# Mutations in a minibinder against an Actinomycetes methyltransferase domain-containing protein

The target is a methyltransferase domain-containing protein from Actinomycetes, possibly one domain of it.

Target sequence: MLTELRRPLPGVRALSGSAEAIPLPDSSVDAVLAGNAMHWFDMAVAGLEIARVLAPGGILAGLWNVMDDGVEWVSGLARVSGSAAIGPRDTPASWRAATADMHLPKNGVPARFGSPAQAEFPHGQRRTADSLVATLATRAGLLGMPEQERKATLGRIRAFLASRPETARGEFTLPMQTGVLRVRRL

Starting binder: MTREEARELVRRALGDSIDLTEAMIDELAEAFVLLPEPVKRLGRIKRDADGRPPFEFLESELS

This is the structural model for those sequences.
Amino acid sequence: MLTELRRPLPGVRALSGSAEAIPLPDSSVDAVLAGNAMHWFDMAVAGLEIARVLAPGGILAGLWNVMDDGVEWVSGLARVSGSAAIGPRDTPASWRAATADMHLPKNGVPARFGSPAQAEFPHGQRRTADSLVATLATRAGLLGMPEQERKATLGRIRAFLASRPETARGEFTLPMQTGVLRVRRL
Amino acid sequence: MTREEARELVRRALGDSIDLTEAMIDELAEAFVLLPEPVKRLGRIKRDADGRPPFEFLESELS
Repeated sequence: MLTELRRPLPGVRALSGSAEAIPLPDSSVDAVLAGNAMHWFDMAVAGLEIARVLAPGGILAGLWNVMDDGVEWVSGLARVSGSAAIGPRDTPASWRAATADMHLPKNGVPARFGSPAQAEFPHGQRRTADSLVATLATRAGLLGMPEQERKATLGRIRAFLASRPETARGEFTLPMQTGVLRVRRL
Repeated sequence: MTREEARELVRRALGDSIDLTEAMIDELAEAFVLLPEPVKRLGRIKRDADGRPPFEFLESELS
């Protein structure tokens, strides 16, 4: 019966909207899932909107892949890259900070979520210096720079990777952590 | 819902948005197994090319 789950399910719909303005009725979904998305939200607004569409007792779950800046060369890369390439939201600490307060009342508004459950799962991505530079070059902060500054930043990144024994040759493992957040709608 | 159903729901909903390991799938699947009622309606937020996610509603019925 359930041996083949690659097929699209009936009733799958894509709706236009954002996390801050979800075009769904109150209490209309049992779970909301987000991967590599929640750090883009204005959670002061989006958290209330997600809570609105969730049924009481339902769940919000989010995952983020972030570079593990507890590894020294990754921390060095972040320093060399500047915040435009590897910013505060691109680290394990940032996603925890952005979601830690969801269970608290704000400005007279009762909390809509219980206490967050957070977990971190280390893993790695296989990279070359070229593939890592290419990924960083697509970051919004770098795309928004004047062209001269963007080139200089990418040059510093390439020079840094070439200078480190961990990254100077062939393929290497980029240490990653995935943050997992889950919260219950009260 | 069963753990196997919950694991498959997680894979289908997130597998195109994030690298998943078995440990990550287990973490979320356990949360769904603990819900008083099975997940029948799933909202999924998917990031668009501008870095802002459009909402994608994924309706799923589990037997």

Every structure and effect described here comes from computational prediction, not from measurement.

## F57V

The first candidate puts valine in place of Phe57, in the binder's second strand. The starting design has no reliable placement on the target, so the ring's contacts are unknown. Computed for F57V: much tighter binding. Val57 lies against target Leu15 and pairs its backbone with Arg13, perhaps because a β-branched residue favors an extended strand. This becomes the reference, the design to build on and compare against.

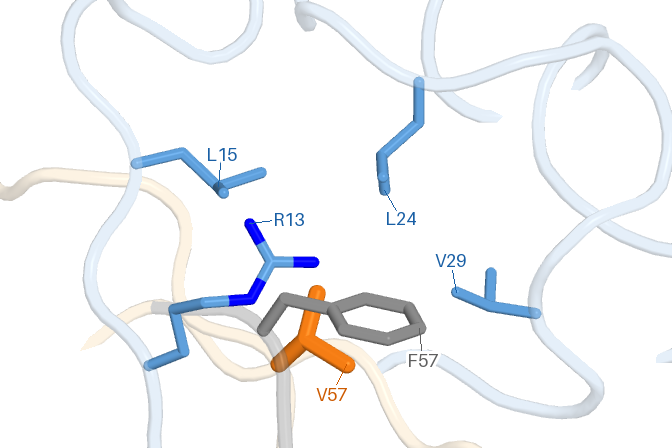
F57V, with the old side chain gray, the new one orange, and target Arg13, Leu15, Leu24 and Val29 blue. In every panel, a dashed line is a polar contact in that particular model; only those that persist from model to model count as bonds in the text.

## I18G and E59R

Binder Ile18, in a loop, nestles among target Gly35, Leu63, Trp64, Asn65 and Thr178, while Glu59 in the second strand grazes target Gly11. This candidate's affinity is estimated to be far below the reference's, and it can no longer be docked with confidence. Losing a hydrophobic anchor is a plausible cause, though the two mutations cannot be separated.

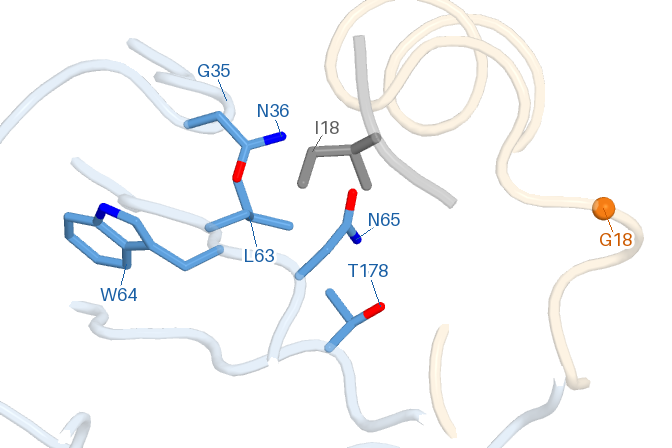
I18G laid onto the earlier pose, among target Gly35, Leu63, Trp64, Asn65 and Thr178.

## E27Y

Glu27, in the binder's second helix, touches target Phe121 and forms a salt bridge with Arg182. With tyrosine, the predicted grip tightens. Tyr27 covers target Ala119, Phe121, Val180 and Arg182, and its backbone hydrogen-bonds to that arginine. A ring apparently suits this largely nonpolar patch better than a carboxylate does. E27Y is carried forward.

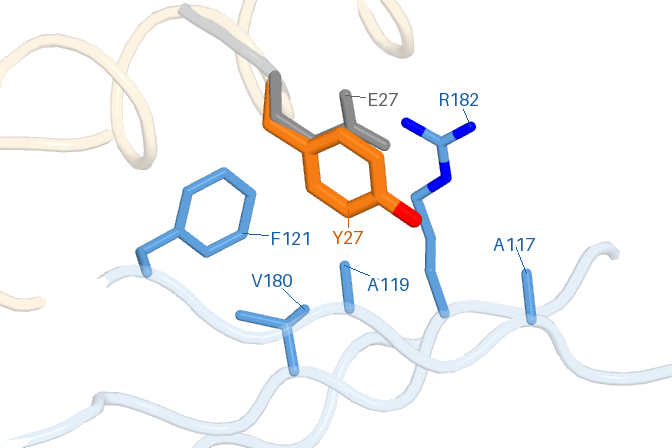
E27Y beside target Ala119, Phe121, Val180 and Arg182.

## F32M

On the same helix, Phe32 rests on target Ala31, Leu33 and Ile59. Methionine does essentially nothing to modelled binding. It keeps only the Leu33 contact, so a flexible hydrophobic residue may suffice here. The reference retains Phe32.

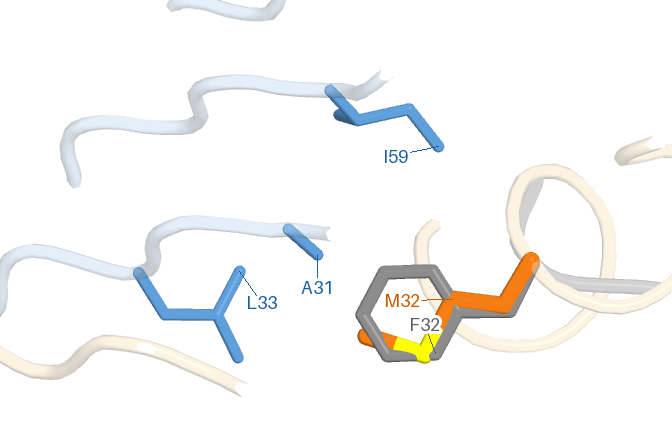
F32M with target Ala31, Leu33 and Ile59.

## A23T and E61V

Binder Ala23, in the second helix, sits against target Phe121, and Glu61 in the tail brushes target Arg6. The pair is computed to bind much more weakly. Thr23 scarcely reaches Phe121, Val61 has no stable partner, and binder Ile45 loses target Ala37. Threonine's poor fit in helices could contribute, but neither mutation is tested alone.

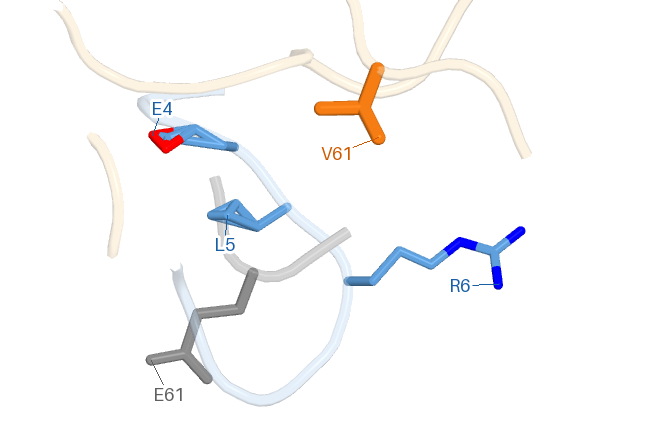
E61V near target Glu4, Leu5 and Arg6, with the old binder laid onto the new pose.

## F55G and L62I

Phe55, in the binder's second strand, pairs its backbone with target Leu15 and Gly17 and contacts Ile22, Leu24 and Val32. Binder Leu62, in the tail, makes no lasting contact. Estimated affinity falls below that of the reference. Neither new residue engages the target steadily. The likelier culprit is glycine, which removes the ring and may loosen the strand.

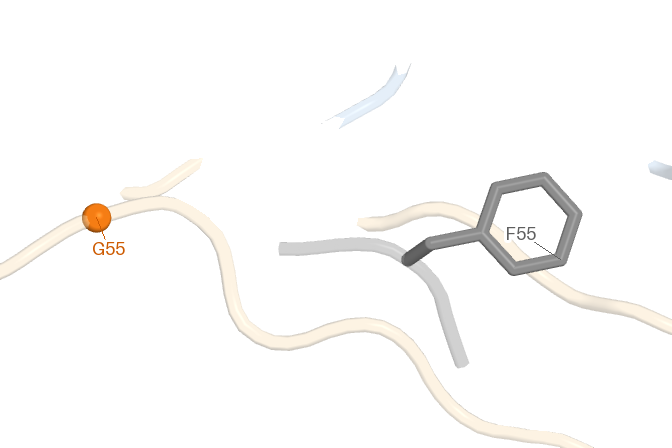
F55G, with the old binder laid onto the new pose and no target residue near enough to draw.

## E56R

Binder Glu56, next along the strand, lies over target Val12 and Ala14. With arginine, the modelled grip loosens. Arg56 keeps only Ala14, and despite some gains elsewhere, binder Phe32 loses target Leu33 and binder Arg52 its hydrogen bond to target Trp40. A positive charge may be unwelcome so near target Arg13.

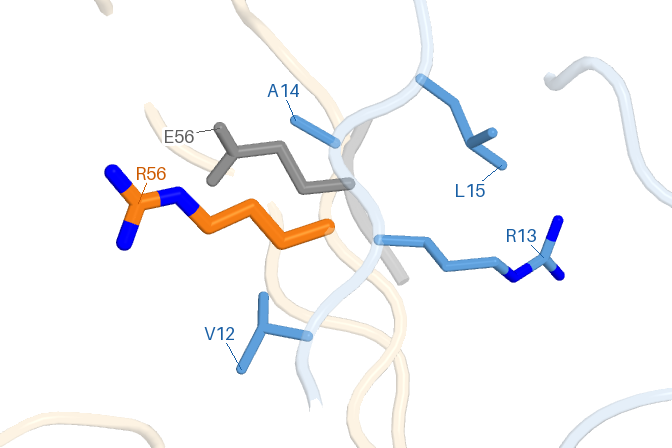
E56R alongside target Val12, Arg13, Ala14 and Leu15.

## L58M and S60V

Leu58, in the binder's second strand, touches target Val12, while Ser60 in the tail has no regular partner. Together the mutations leave predicted binding about where it was. Met58 still meets Val12 and Val60 stays free, which probably explains the indifference. The reference stands.

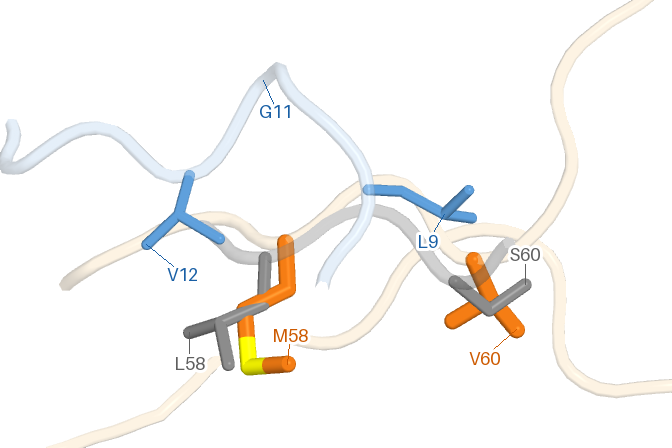
L58M and S60V with target Leu9, Gly11 and Val12.

## T21S and P54Y

Both positions lie in binder loops: Thr21 leans on target His123, and Pro54 skims target Leu15 and Gly17. Computed binding is essentially unaltered. Ser21 lightly touches target Phe121, Pro122 and His123, and Tyr54 stays as marginal as the proline, suggesting that neither site bears much load. The pair is set aside.

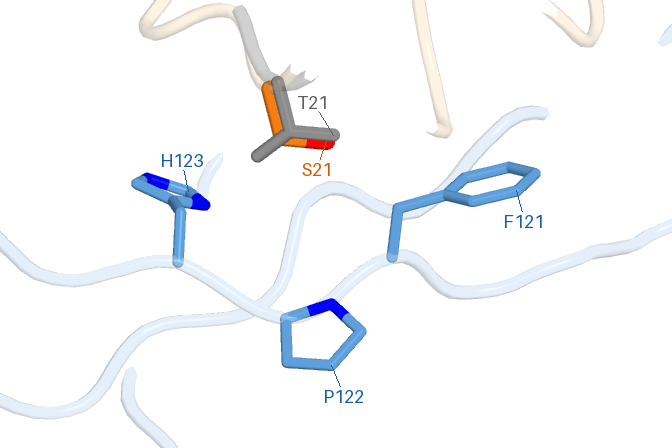
T21S next to target Phe121, Pro122 and His123.

## S63T

Ser63, the binder's C-terminal residue, has no persistent contact with the target. This candidate's affinity is estimated to be close to the reference's. Threonine is equally unengaged, so its extra methyl presumably has nothing to act on, and serine stays.

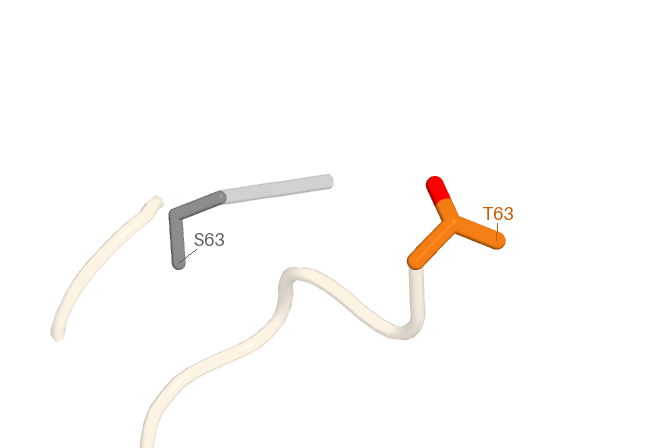
S63T, with the old binder laid onto the new pose and no target residue within drawing range.

## E56W and L58M

In the binder's second strand, Glu56 contacts target Val12 and Ala14, and Leu58 also meets Val12. The predicted grip tightens, and the pose shifts. Trp56 keeps Val12 and pairs its backbone with target Leu33. Met58 pairs with target Asp30 and Ala31 and lies against Ala31 and Leu33.

The new strand pairing plausibly supplies the gain. L58M was neutral alongside S60V, which hints at tryptophan or the combination, but E56W is never isolated. Both mutations join the reference.

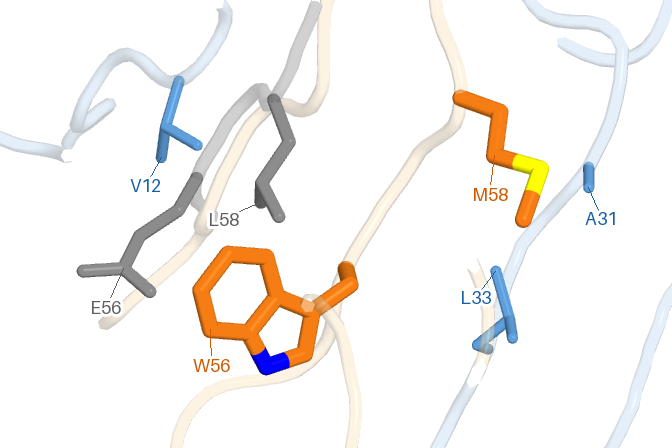
E56W and L58M with target Val12, Ala31 and Leu33, the old binder laid onto the new pose.

## G43E and K46H

In the binder's first strand, Gly43 just reaches target Arg13, and Lys46 pairs its backbone with target Leu15 and Gly17. The mutations are predicted to reduce binding sharply. Yet Glu43 gains a salt bridge to Arg13, and His46 preserves the pairing. Binder Arg47 loses its backbone bond to Gly17 and binder Asp19 its packing against target Gln125, but the contacts hardly explain so large a drop.

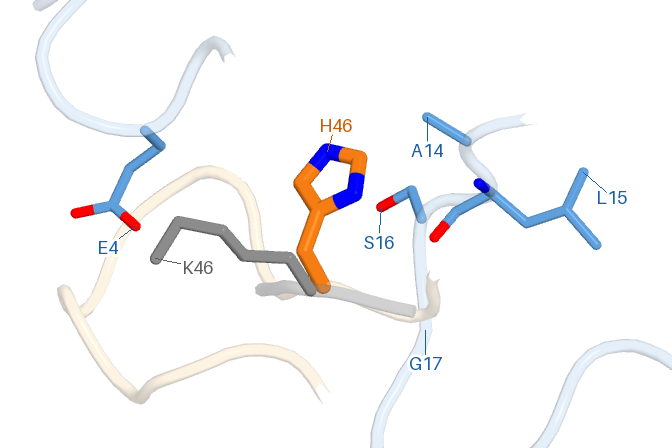
K46H by target Ala14, Leu15, Ser16 and Gly17.

## L42K

Binder Leu42, also in the first strand, covers target Val12 and makes backbone hydrogen bonds with Gly11 and Arg13. Computed for L42K: far weaker binding. Only the Arg13 bond survives, and binder Arg41 loses its packing on that arginine. Lysine is probably a poor partner for the nonpolar valine, letting this end of the strand fray.

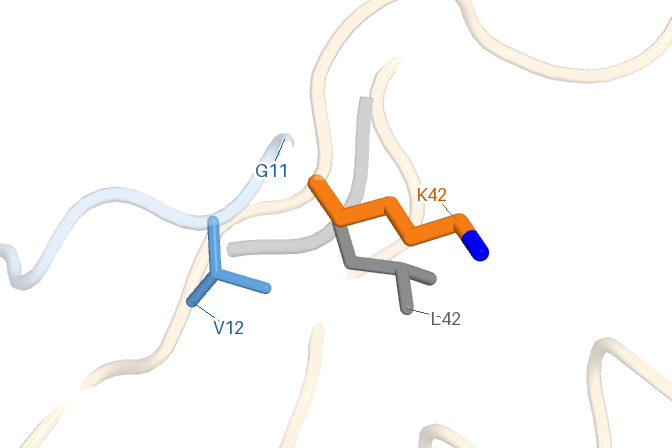
L42K opposite target Gly11 and Val12.

## E59M

In the current pose, Glu59 of the binder's second strand forms a salt bridge with target Arg13. With methionine, estimated affinity stays near the reference's. Met59 settles against target Val29, so nonpolar contact may offset the lost ion pair. The mutation is not kept.

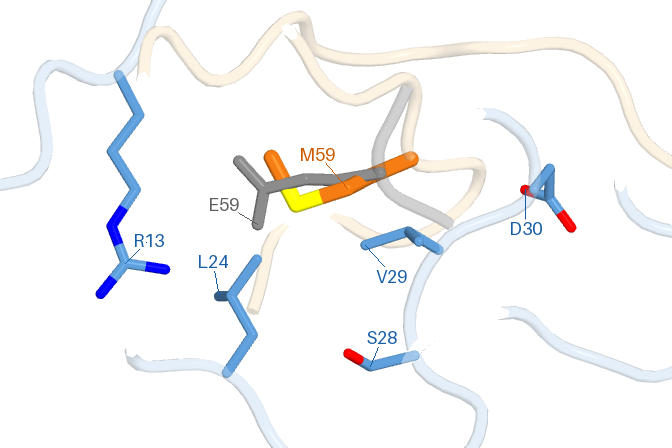
E59M among target Arg13, Leu24, Ser28, Val29 and Asp30.

## S60V

Binder Ser60 now hydrogen-bonds to the backbone of target Ser28 through both its main chain and its hydroxyl. With valine, the modelled grip loosens. The pose shifts, both bonds disappear, and Val60 meets target Val12 instead. The same mutation was tolerated with L58M when Ser60 had no partner, so the hydroxyl seems to matter only once the pose gives it one.

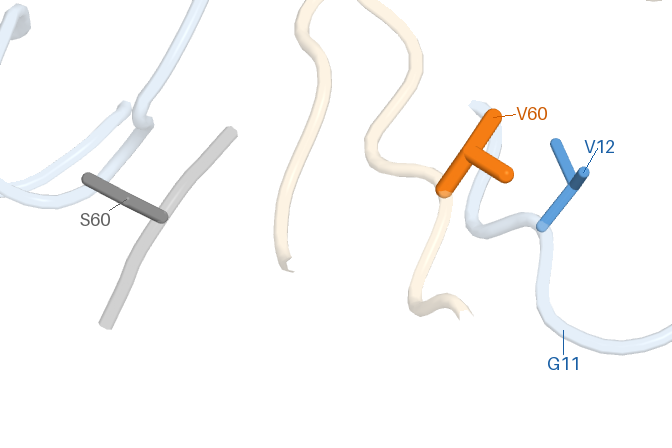
S60V near target Gly11 and Val12, with the old binder laid onto the new pose.

## I45V and V57E

Ile45, in the binder's first strand, contacts target Leu15, Gly17 and Pro23, and Val57 in the second touches target Val29. The expected effect is a large reduction in binding. In a shifted pose, Val45 pairs with target Leu33 and touches Phe41, while Glu57 lies on target Val12 and Ala14. Binder Leu28 loses target Val180 and Arg182. A charge at a nonpolar site may upset the strands, though shortening Ile45 could also contribute.

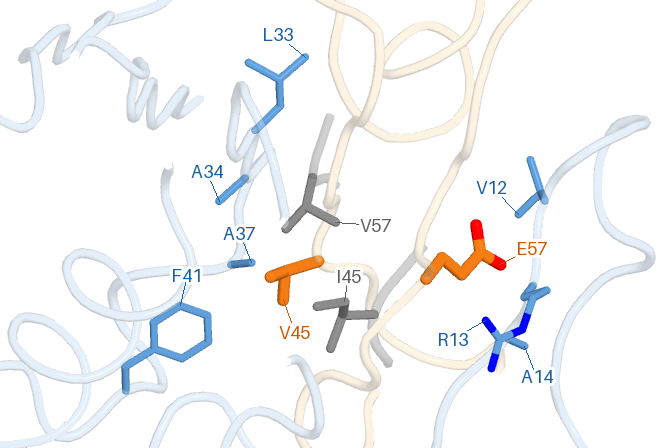
I45V and V57E with target Val12, Ala14, Leu33 and Phe41, the old binder laid onto the new pose.

## The design with E27Y, E56W, F57V and L58M

The highest-ranked design carries these four mutations and is predicted to bind far more tightly than the start, with a confidently modelled interface.

Final binder: MTREEARELVRRALGDSIDLTEAMIDYLAEAFVLLPEPVKRLGRIKRDADGRPPFWVMESELS

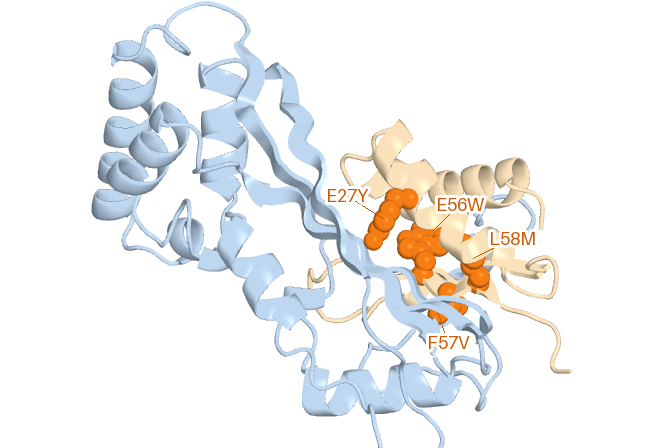
The whole final complex, with the target pale blue, the binder pale orange and the mutated side chains as orange spheres.

The predictions favor a binder that pairs backbones with two stretches of this target: binder residues 42 to 47 along target Gly11 to Gly17, and 56 to 60 along target Ser28 to Leu33. They prefer mostly nonpolar side chains at the packing positions, with leucine at 42, compact valine at 57, and Trp56 together with Met58. Serine suits position 60 in this pose. Paired mutations suggest keeping binder Phe55 and Ile45 as well.

Beyond the strands, they favor tyrosine at 27 over the target's Phe121 and Val180 patch, and probably a hydrophobic anchor at 18 and a small residue at 23. Position 32 accepts phenylalanine or methionine, and 21, 54, 59 and 63 tolerate the substitutions tried. The predictions argue against lysine at 42, arginine at 56 and valine at an engaged position 60. Less certainly, since these came in pairs, they disfavor glycine at 18 or 55, a charge at 57, and G43E combined with K46H.